Side-chain substitutions in a minibinder against a Micrococcaceae protein

The target is a large polyvalent protein associated domain-containing protein from Micrococcaceae, possibly a single domain of it. The site spans several strands and the neighbouring loops and helices, mixing charged residues with hydrophobic patches.

Target sequence: MTVYVSATDTAKLVKRTLKAQFPDTKFSVRTLKYAGGATVDVEWVHGPTTPAVDAIVKDFEGTAPDATGDFSDPITHTKDGQQIHYGARHIHTRRMITRATYESIQNEVIASLNIGLLHSQRIFPVPSLVLKEVPHFPAAQGDVHEFIRALAENRAELPD

Starting minibinder, 63 residues: MKFYFYFSGGKEEYALFISEEELERFLKQFPKTKRAKRIKKRILKKFKKLGGVEIPKRELEQL

In silico complex, binder last:
Amino acid sequence: MTVYVSATDTAKLVKRTLKAQFPDTKFSVRTLKYAGGATVDVEWVHGPTTPAVDAIVKDFEGTAPDATGDFSDPITHTKDGQQIHYGARHIHTRRMITRATYESIQNEVIASLNIGLLHSQRIFPVPSLVLKEVPHFPAAQGDVHEFIRALAENRAELPD
Amino acid sequence: MKFYFYFSGGKEEYALFISEEELERFLKQFPKTKRAKRIKKRILKKFKKLGGVEIPKRELEQL
Repeated sequence: MTVYVSATDTAKLVKRTLKAQFPDTKFSVRTLKYAGGATVDVEWVHGPTTPAVDAIVKDFEGTAPDATGDFSDPITHTKDGQQIHYGARHIHTRRMITRATYESIQNEVIASLNIGLLHSQRIFPVPSLVLKEVPHFPAAQGDVHEFIRALAENRAELPD
Repeated sequence: MKFYFYFSGGKEEYALFISEEELERFLKQFPKTKRAKRIKKRILKKFKKLGGVEIPKRELEQL
């Protein structure tokens, strides 16, 4: 016998589980409904890394891509011998950072890349243009803004 | 203005605001329904807490 858990009830379970695992972190867990289904959106500030949260919430995801990647198949979960289907098709996680933390990481990157007189304003307000306008910065390095975000996402300890 | 900020969940379009004035101006274009007012209030609260806000396209579609 397979038990169905609605997207709203899935969100409640996810929030409870995350609160138990990370008691010092405040999580916002919301259900977002659309014509073809629902998602659960998990947001928090700093706290645990995205991989640490993903490792927990994957156990509540309702679908997975099929072999072609064009479609999503329901997942049958098993907990204590009980088969479960979760009603949220996907669970989205977003680790948010403060502007102060972003600017701190940006300053580290500017210093370590020796970018010279890169204006923080130019890097932040128009990130897609920064790499093309910086003398001596290889055009193939990609978007500096995306690089700073990746560093922030993977940092285990961020300021409170 | 469109920027890509990205922490997880694959690639996702979003609007970035680092000016509360610009954010408030942007939000005025949306209806004044009870749902939209609730979502706008949540967005502005995030801005005040974080110093900036990323609003994913799928959240904008809820307005």

All structures and binding outcomes here are computed by a model, and none has been measured. Each trial makes substitutions in the working design, the best binder so far, and is compared with it.

1. E54R/Q62E is predicted to bind far worse. Binder E54, on the third strand, forms salt bridges with target R94 and R149, while binder Q62 rests against target L32. The variant cannot be placed reliably, but an arginine at 54 would plausibly turn attraction into repulsion.

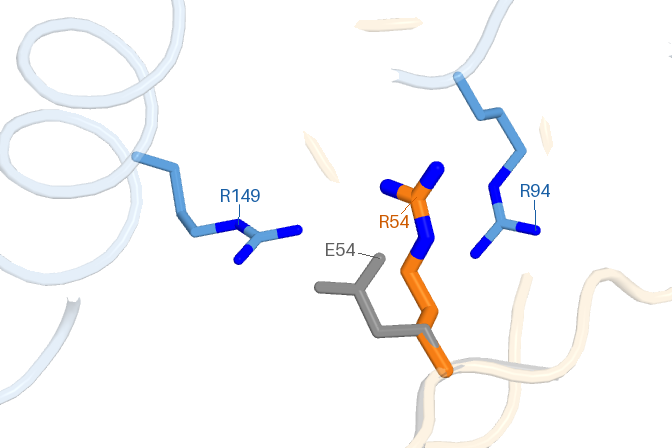
E54R, laid onto the earlier pose near target R94 and R149, with the old side chain gray, the new one orange and target residues blue. These views use one predicted model apiece and draw its polar contacts as dashes; the text follows the consensus of the predictions, so the two can differ.

2. With Y6F/E54D the modelled interface deteriorates. Binder Y6 only grazes target R149 and E153, and phenylalanine removes its hydroxyl. Aspartate keeps the charge at 54 but may be too short to reach the target arginines, though there is no dependable pose to check.

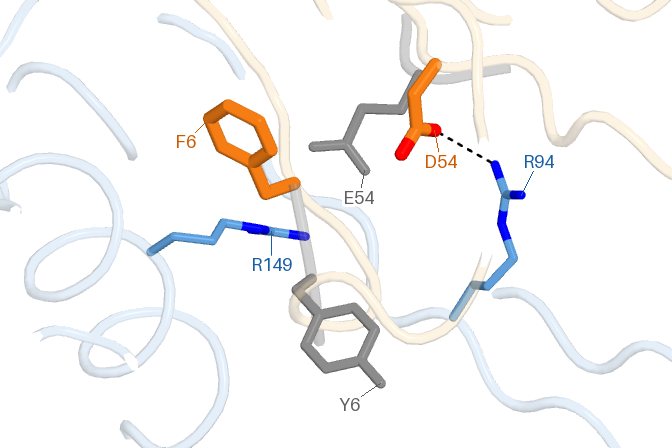
E54D and Y6F, with target R94 and R149.

3. F7R/E54Y is predicted to bind much worse. Binder F7 originally lies against target R95, M96, I97 and R149. The variant's placement is uncertain, but adding a positive charge and removing a negative one probably suits this arginine-rich surface poorly.

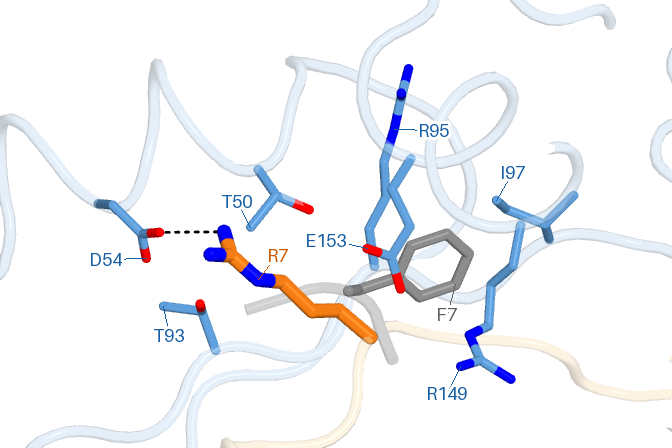
F7R among target residues including R95, I97 and R149.

4. The modelled interface improves with F7K/L16F, which becomes the working design. The binder shifts, and its K7 trades the old phenylalanine packing for a backbone hydrogen bond to target E146. On the second strand, where L16 had no consistent partner, F16 meets target Y102 and H145. This aromatic packing may explain the gain, although neither substitution is tested alone.

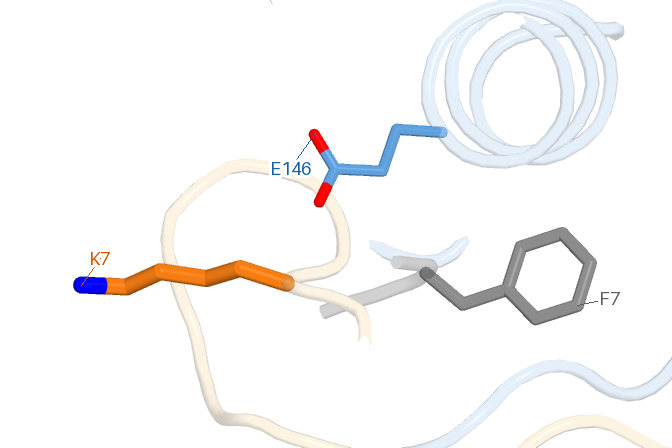
F7K and target E146, with the old binder laid onto the new pose.

5. F3R/G52I is predicted to bind better and is carried forward. Neither loop position previously had a lasting contact. Now binder R3 forms salt bridges with target D143 and E146, and binder I52 covers target I97, T98 and R99. Binder I18 also reaches target Y102. Charge pairing, added hydrophobic contact or both could be responsible.

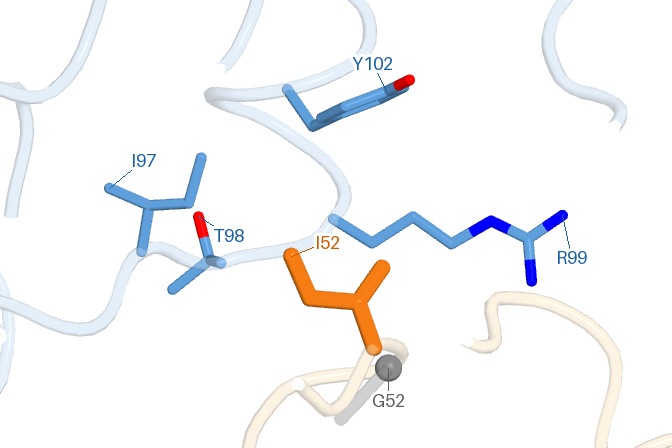
G52I with target I97, T98, R99 and Y102.

6. R42K/I52Y makes the modelled interface deteriorate sharply. Binder K42, like the arginine it replaces, sits against the positively charged target R30. Binder Y52 keeps the isoleucine's partners and adds a hydrogen bond to the target I97 backbone. However, the binder moves, and its R3 and Y6 lose contact with target E146, suggesting that the larger ring fits only at a cost elsewhere.

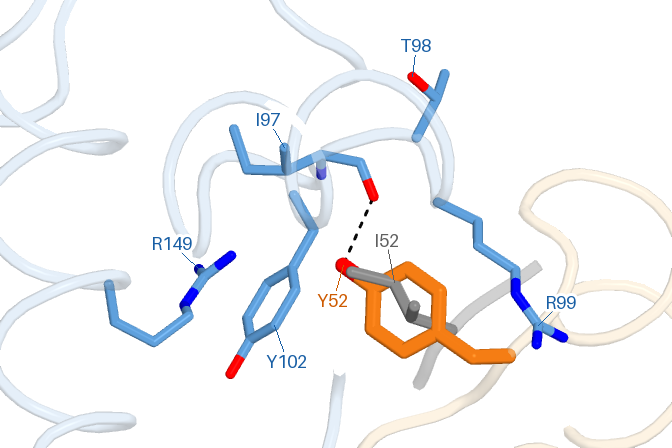
I52Y with target I97, T98, R99 and Y102.

7. K46Y/G51W is predicted to bind far worse. The salt bridge from binder K46 to target E43 becomes a tyrosine hydrogen bond, with added packing against target M96. Binder W51 leans on target R99, which glycine hardly reached, while binder R3 and K7 lose their polar contacts. The missing charge or a bulky residue in a glycine loop could outweigh the new packing.

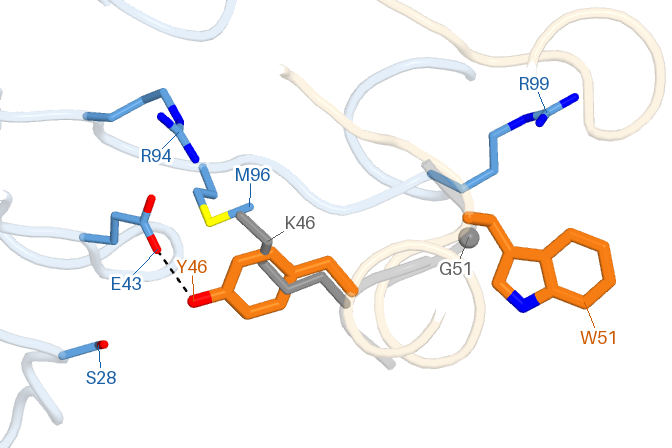
K46Y and G51W with target E43, R94, M96 and R99.

8. Under E12L/E22F/G51D the modelled interface deteriorates greatly. Leucine cannot keep the salt bridge from binder E12 to target R94, and aspartate may strain the loop at 51. Binder E22 had no regular target contact. With no trustworthy pose, the cause remains open.

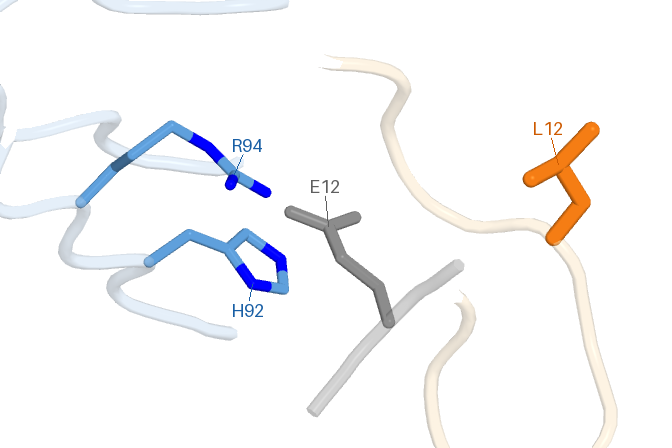
E12L, laid onto the earlier pose, with target H92 and R94.

9. R42E/E54M is predicted to bind worse. Binder E42 turns a like-charge encounter with target R30 into a salt bridge. Binder M54 still touches target R149 but cannot pair electrostatically with it or with target R94. Losses here and elsewhere, including the binder's R3 salt bridges, apparently exceed any gain.

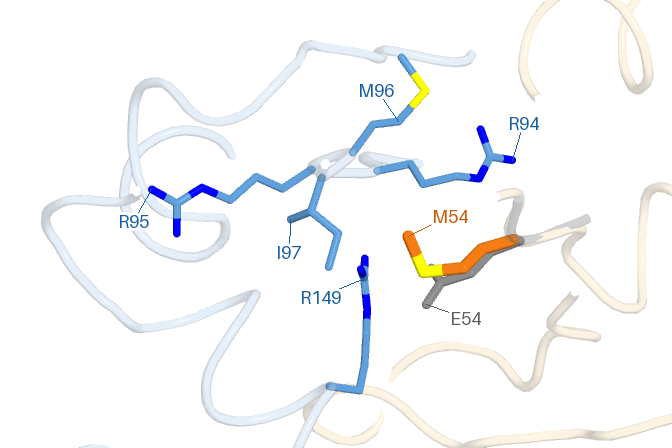
E54M with target residues including R94 and R149.

10. The modelled interface deteriorates severely with F16V/L50D/R58Q, and the binder adopts a different pose. Its L50 had nestled against target V45, M96 and T98, a patch that D50 abandons. Binder Q58 loses the arginine's salt bridge to target D41, and binder V16 ends up against target F147, A150 and L151. Burying aspartate is generally costly, but several anchors change together here.

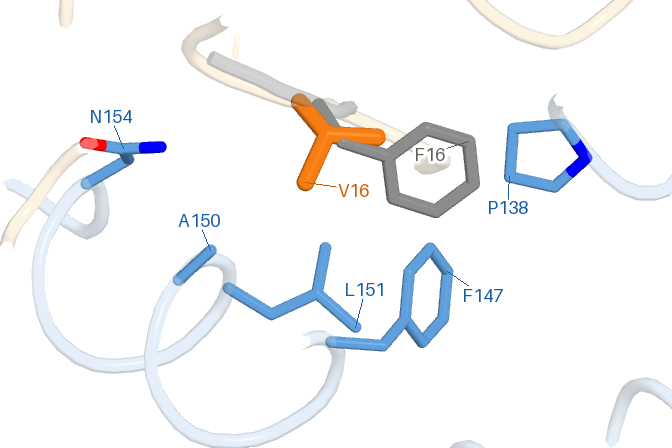
F16V with target F147, A150 and L151, the old binder laid onto the new pose.

11. I18N/G51A/R58V is predicted to bind far worse. Binder I18 had contacted target R99 and Y102, and binder R58 had lain along target L32 and H92 while pairing with D41. Valine lacks that reach and charge, and alanine restricts the loop at 51. These are only possible causes, since the variant has no reliable placement.

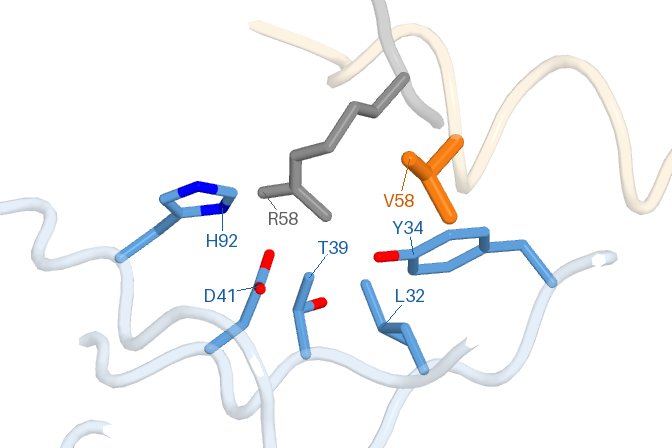
R58V with target L32, D41 and H92.

12. With I18A/G51W the modelled interface deteriorates steeply. Binder A18 keeps a backbone hydrogen bond to target R99 but loses the isoleucine's packing. Binder W51 gains packing and a backbone hydrogen bond with the same arginine, yet the pose shifts and binder L50 slips off target T98. Trial 7 shares G51W, which casts suspicion on the tryptophan.

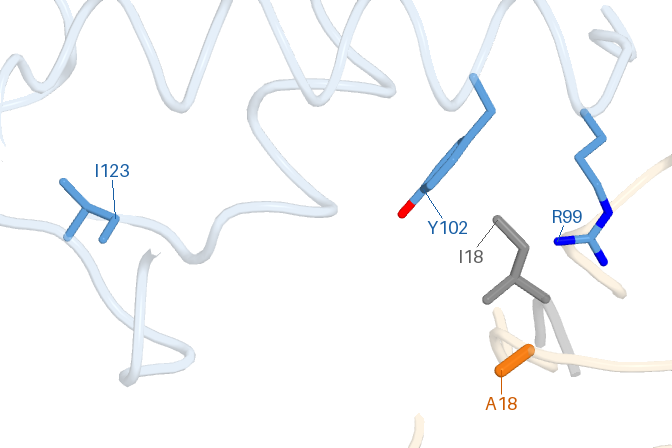
I18A with target R99, Y102 and I123.

13. L50Y/R58E is predicted to bind much worse. Binder Y50 retains the leucine's contacts, whereas binder E58 loses hold of target L32, H92 and D41. Repulsion from that aspartate is a reasonable explanation, though the tyrosine may contribute.

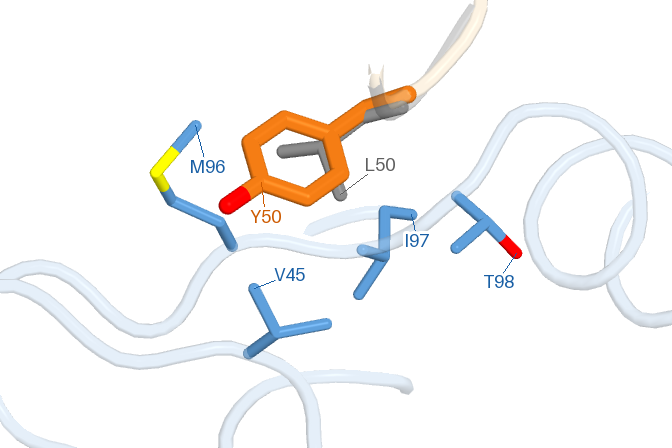
L50Y with target V45, M96, I97 and T98.

14. Y14R/I18E/R58K leaves predicted binding about the same, so the working design stands. Binder Y14 only skimmed the target, while R14 presses on target R94 and brings like charge near it and R149. Binder E18 keeps the backbone bond to target R99, and binder K58 holds only target H92. The binder shifts, losing its R3 salt bridges, but new contacts from its G51 and I52 to target R99 and Y102 may compensate.

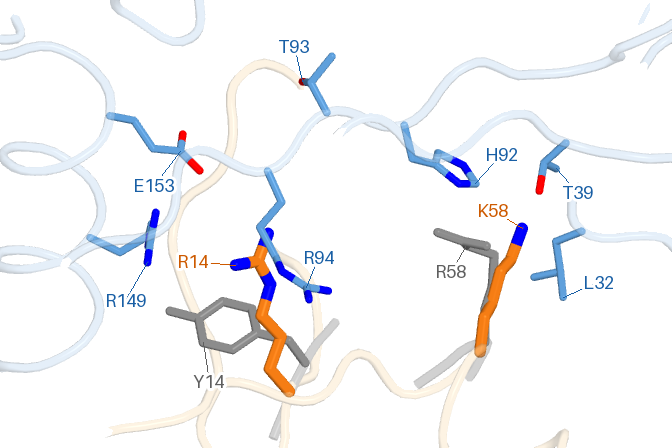
Y14R and R58K with target L32, H92, R94 and R149.

15. F5L/A15I/I18S improves the modelled interface and is carried forward. Binder L5 just brushes target R122 and D143, binder position 15 still has no steady partner, and S18 keeps only the backbone bond to target R99. These contacts hardly explain the gain. It may come from a shift that brings binder Y4 to target H145, G51 to target R99 and I52 to target Y102, even as the binder's R3 salt bridges disappear.

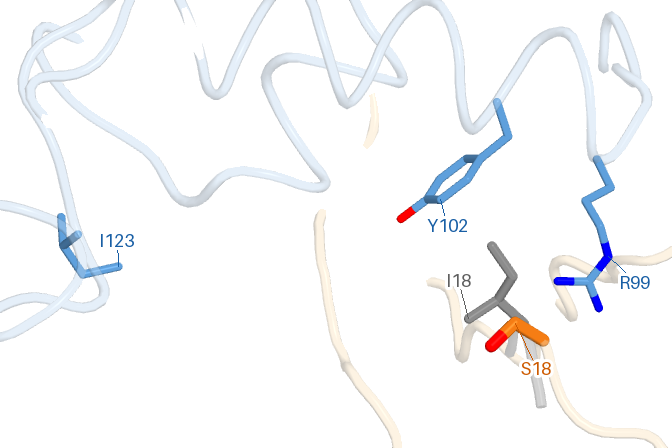
I18S with target R99, Y102 and I123.

16. S18F/E54Y is predicted to bind worse. Binder F18 restores packing against target R99 and Y102. Binder Y54, however, gives up the salt bridge to target R149 and the backbone bond to target R94, while binder Y4 and Y6 leave target H145. The result again suggests a preference for glutamate at 54.

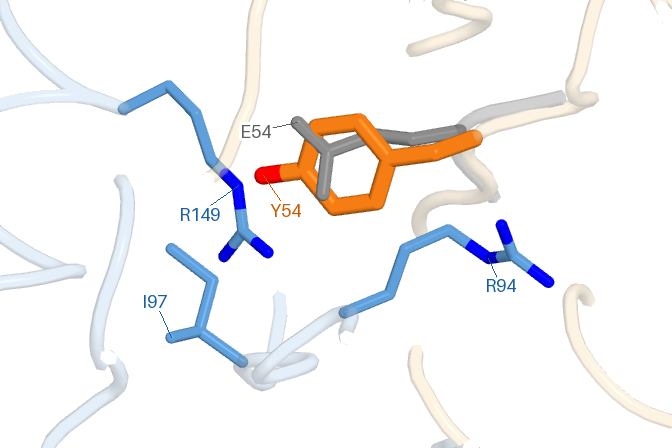
E54Y with target R94, I97 and R149.

17. After K7S/F47L the modelled interface deteriorates sharply. Binder K7 and F47 made only glancing contact with target E146 and R99, respectively, and their replacements touch little, so direct contacts do not explain the drop. The effect may be indirect, as the pose shifts and binder Y4 and Y6 separate from target H145.

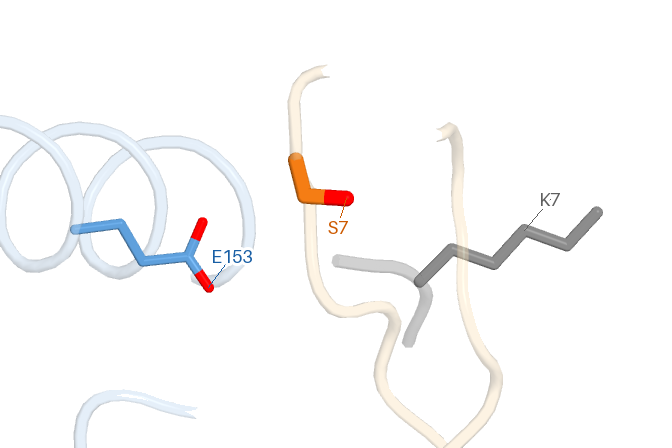
K7S and target E153, with the old binder laid onto the new pose.

18. S18F/L50Y is predicted to bind far worse. Binder F18 gains contact with target Y102 as the pose shifts and binder I52 loses it. Binder Y50 keeps the leucine's partners. Extra bulk at either position may disturb the fit, but their effects cannot be separated.

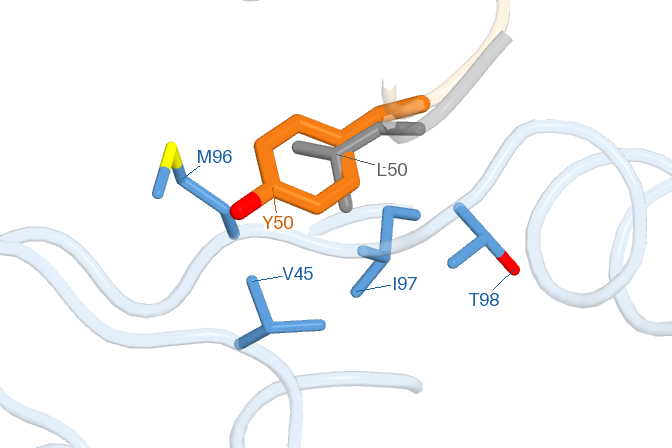
L50Y beside target V45, M96, I97 and T98.

The best design comes from trial 15 and carries F3R/F5L/F7K/A15I/L16F/I18S/G52I. It is predicted to bind far better than the start, and its interface is modelled with confidence.

Final sequence: MKRYLYKSGGKEEYIFFSSEEELERFLKQFPKTKRAKRIKKRILKKFKKLGIVEIPKRELEQL

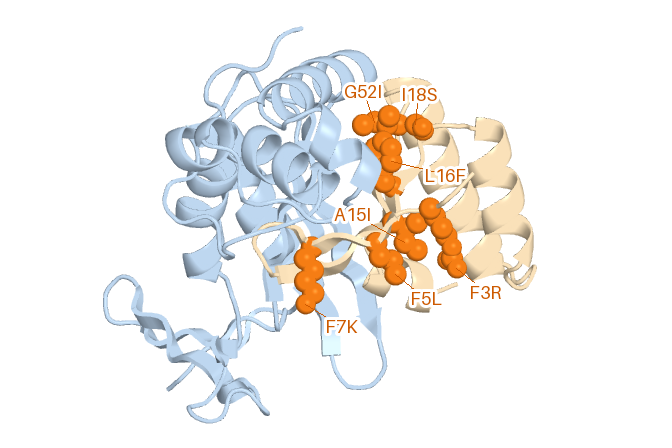
The final complex, with the target pale blue, the binder pale orange and side chains that differ from the start as orange spheres.

Because substitutions always come in groups, the preferences at each position are inferences. The predictions favor aliphatic side chains of moderate size at binder 50 and 52: leucine against target V45, M96 and T98, and isoleucine along target I97 to R99 and Y102. They also favor aromatic rings at binder 4, 6 and 16 around target H145. Complementary charges flank this packing, with binder E54 facing target R149, binder K46 facing target E43 and binder R58 facing target D41. Target R99 is held through the backbone of binder 18, 50 and 51, where serine suffices at 18 and glycine appears best at 51.

The predictions disfavor replacing binder E54, even with aspartate, removing the positive charge at 58, and putting aspartate at 50 or large rings at 50 to 52. Added contacts count for little in these models when the rest of the interface has to give way to make room for them.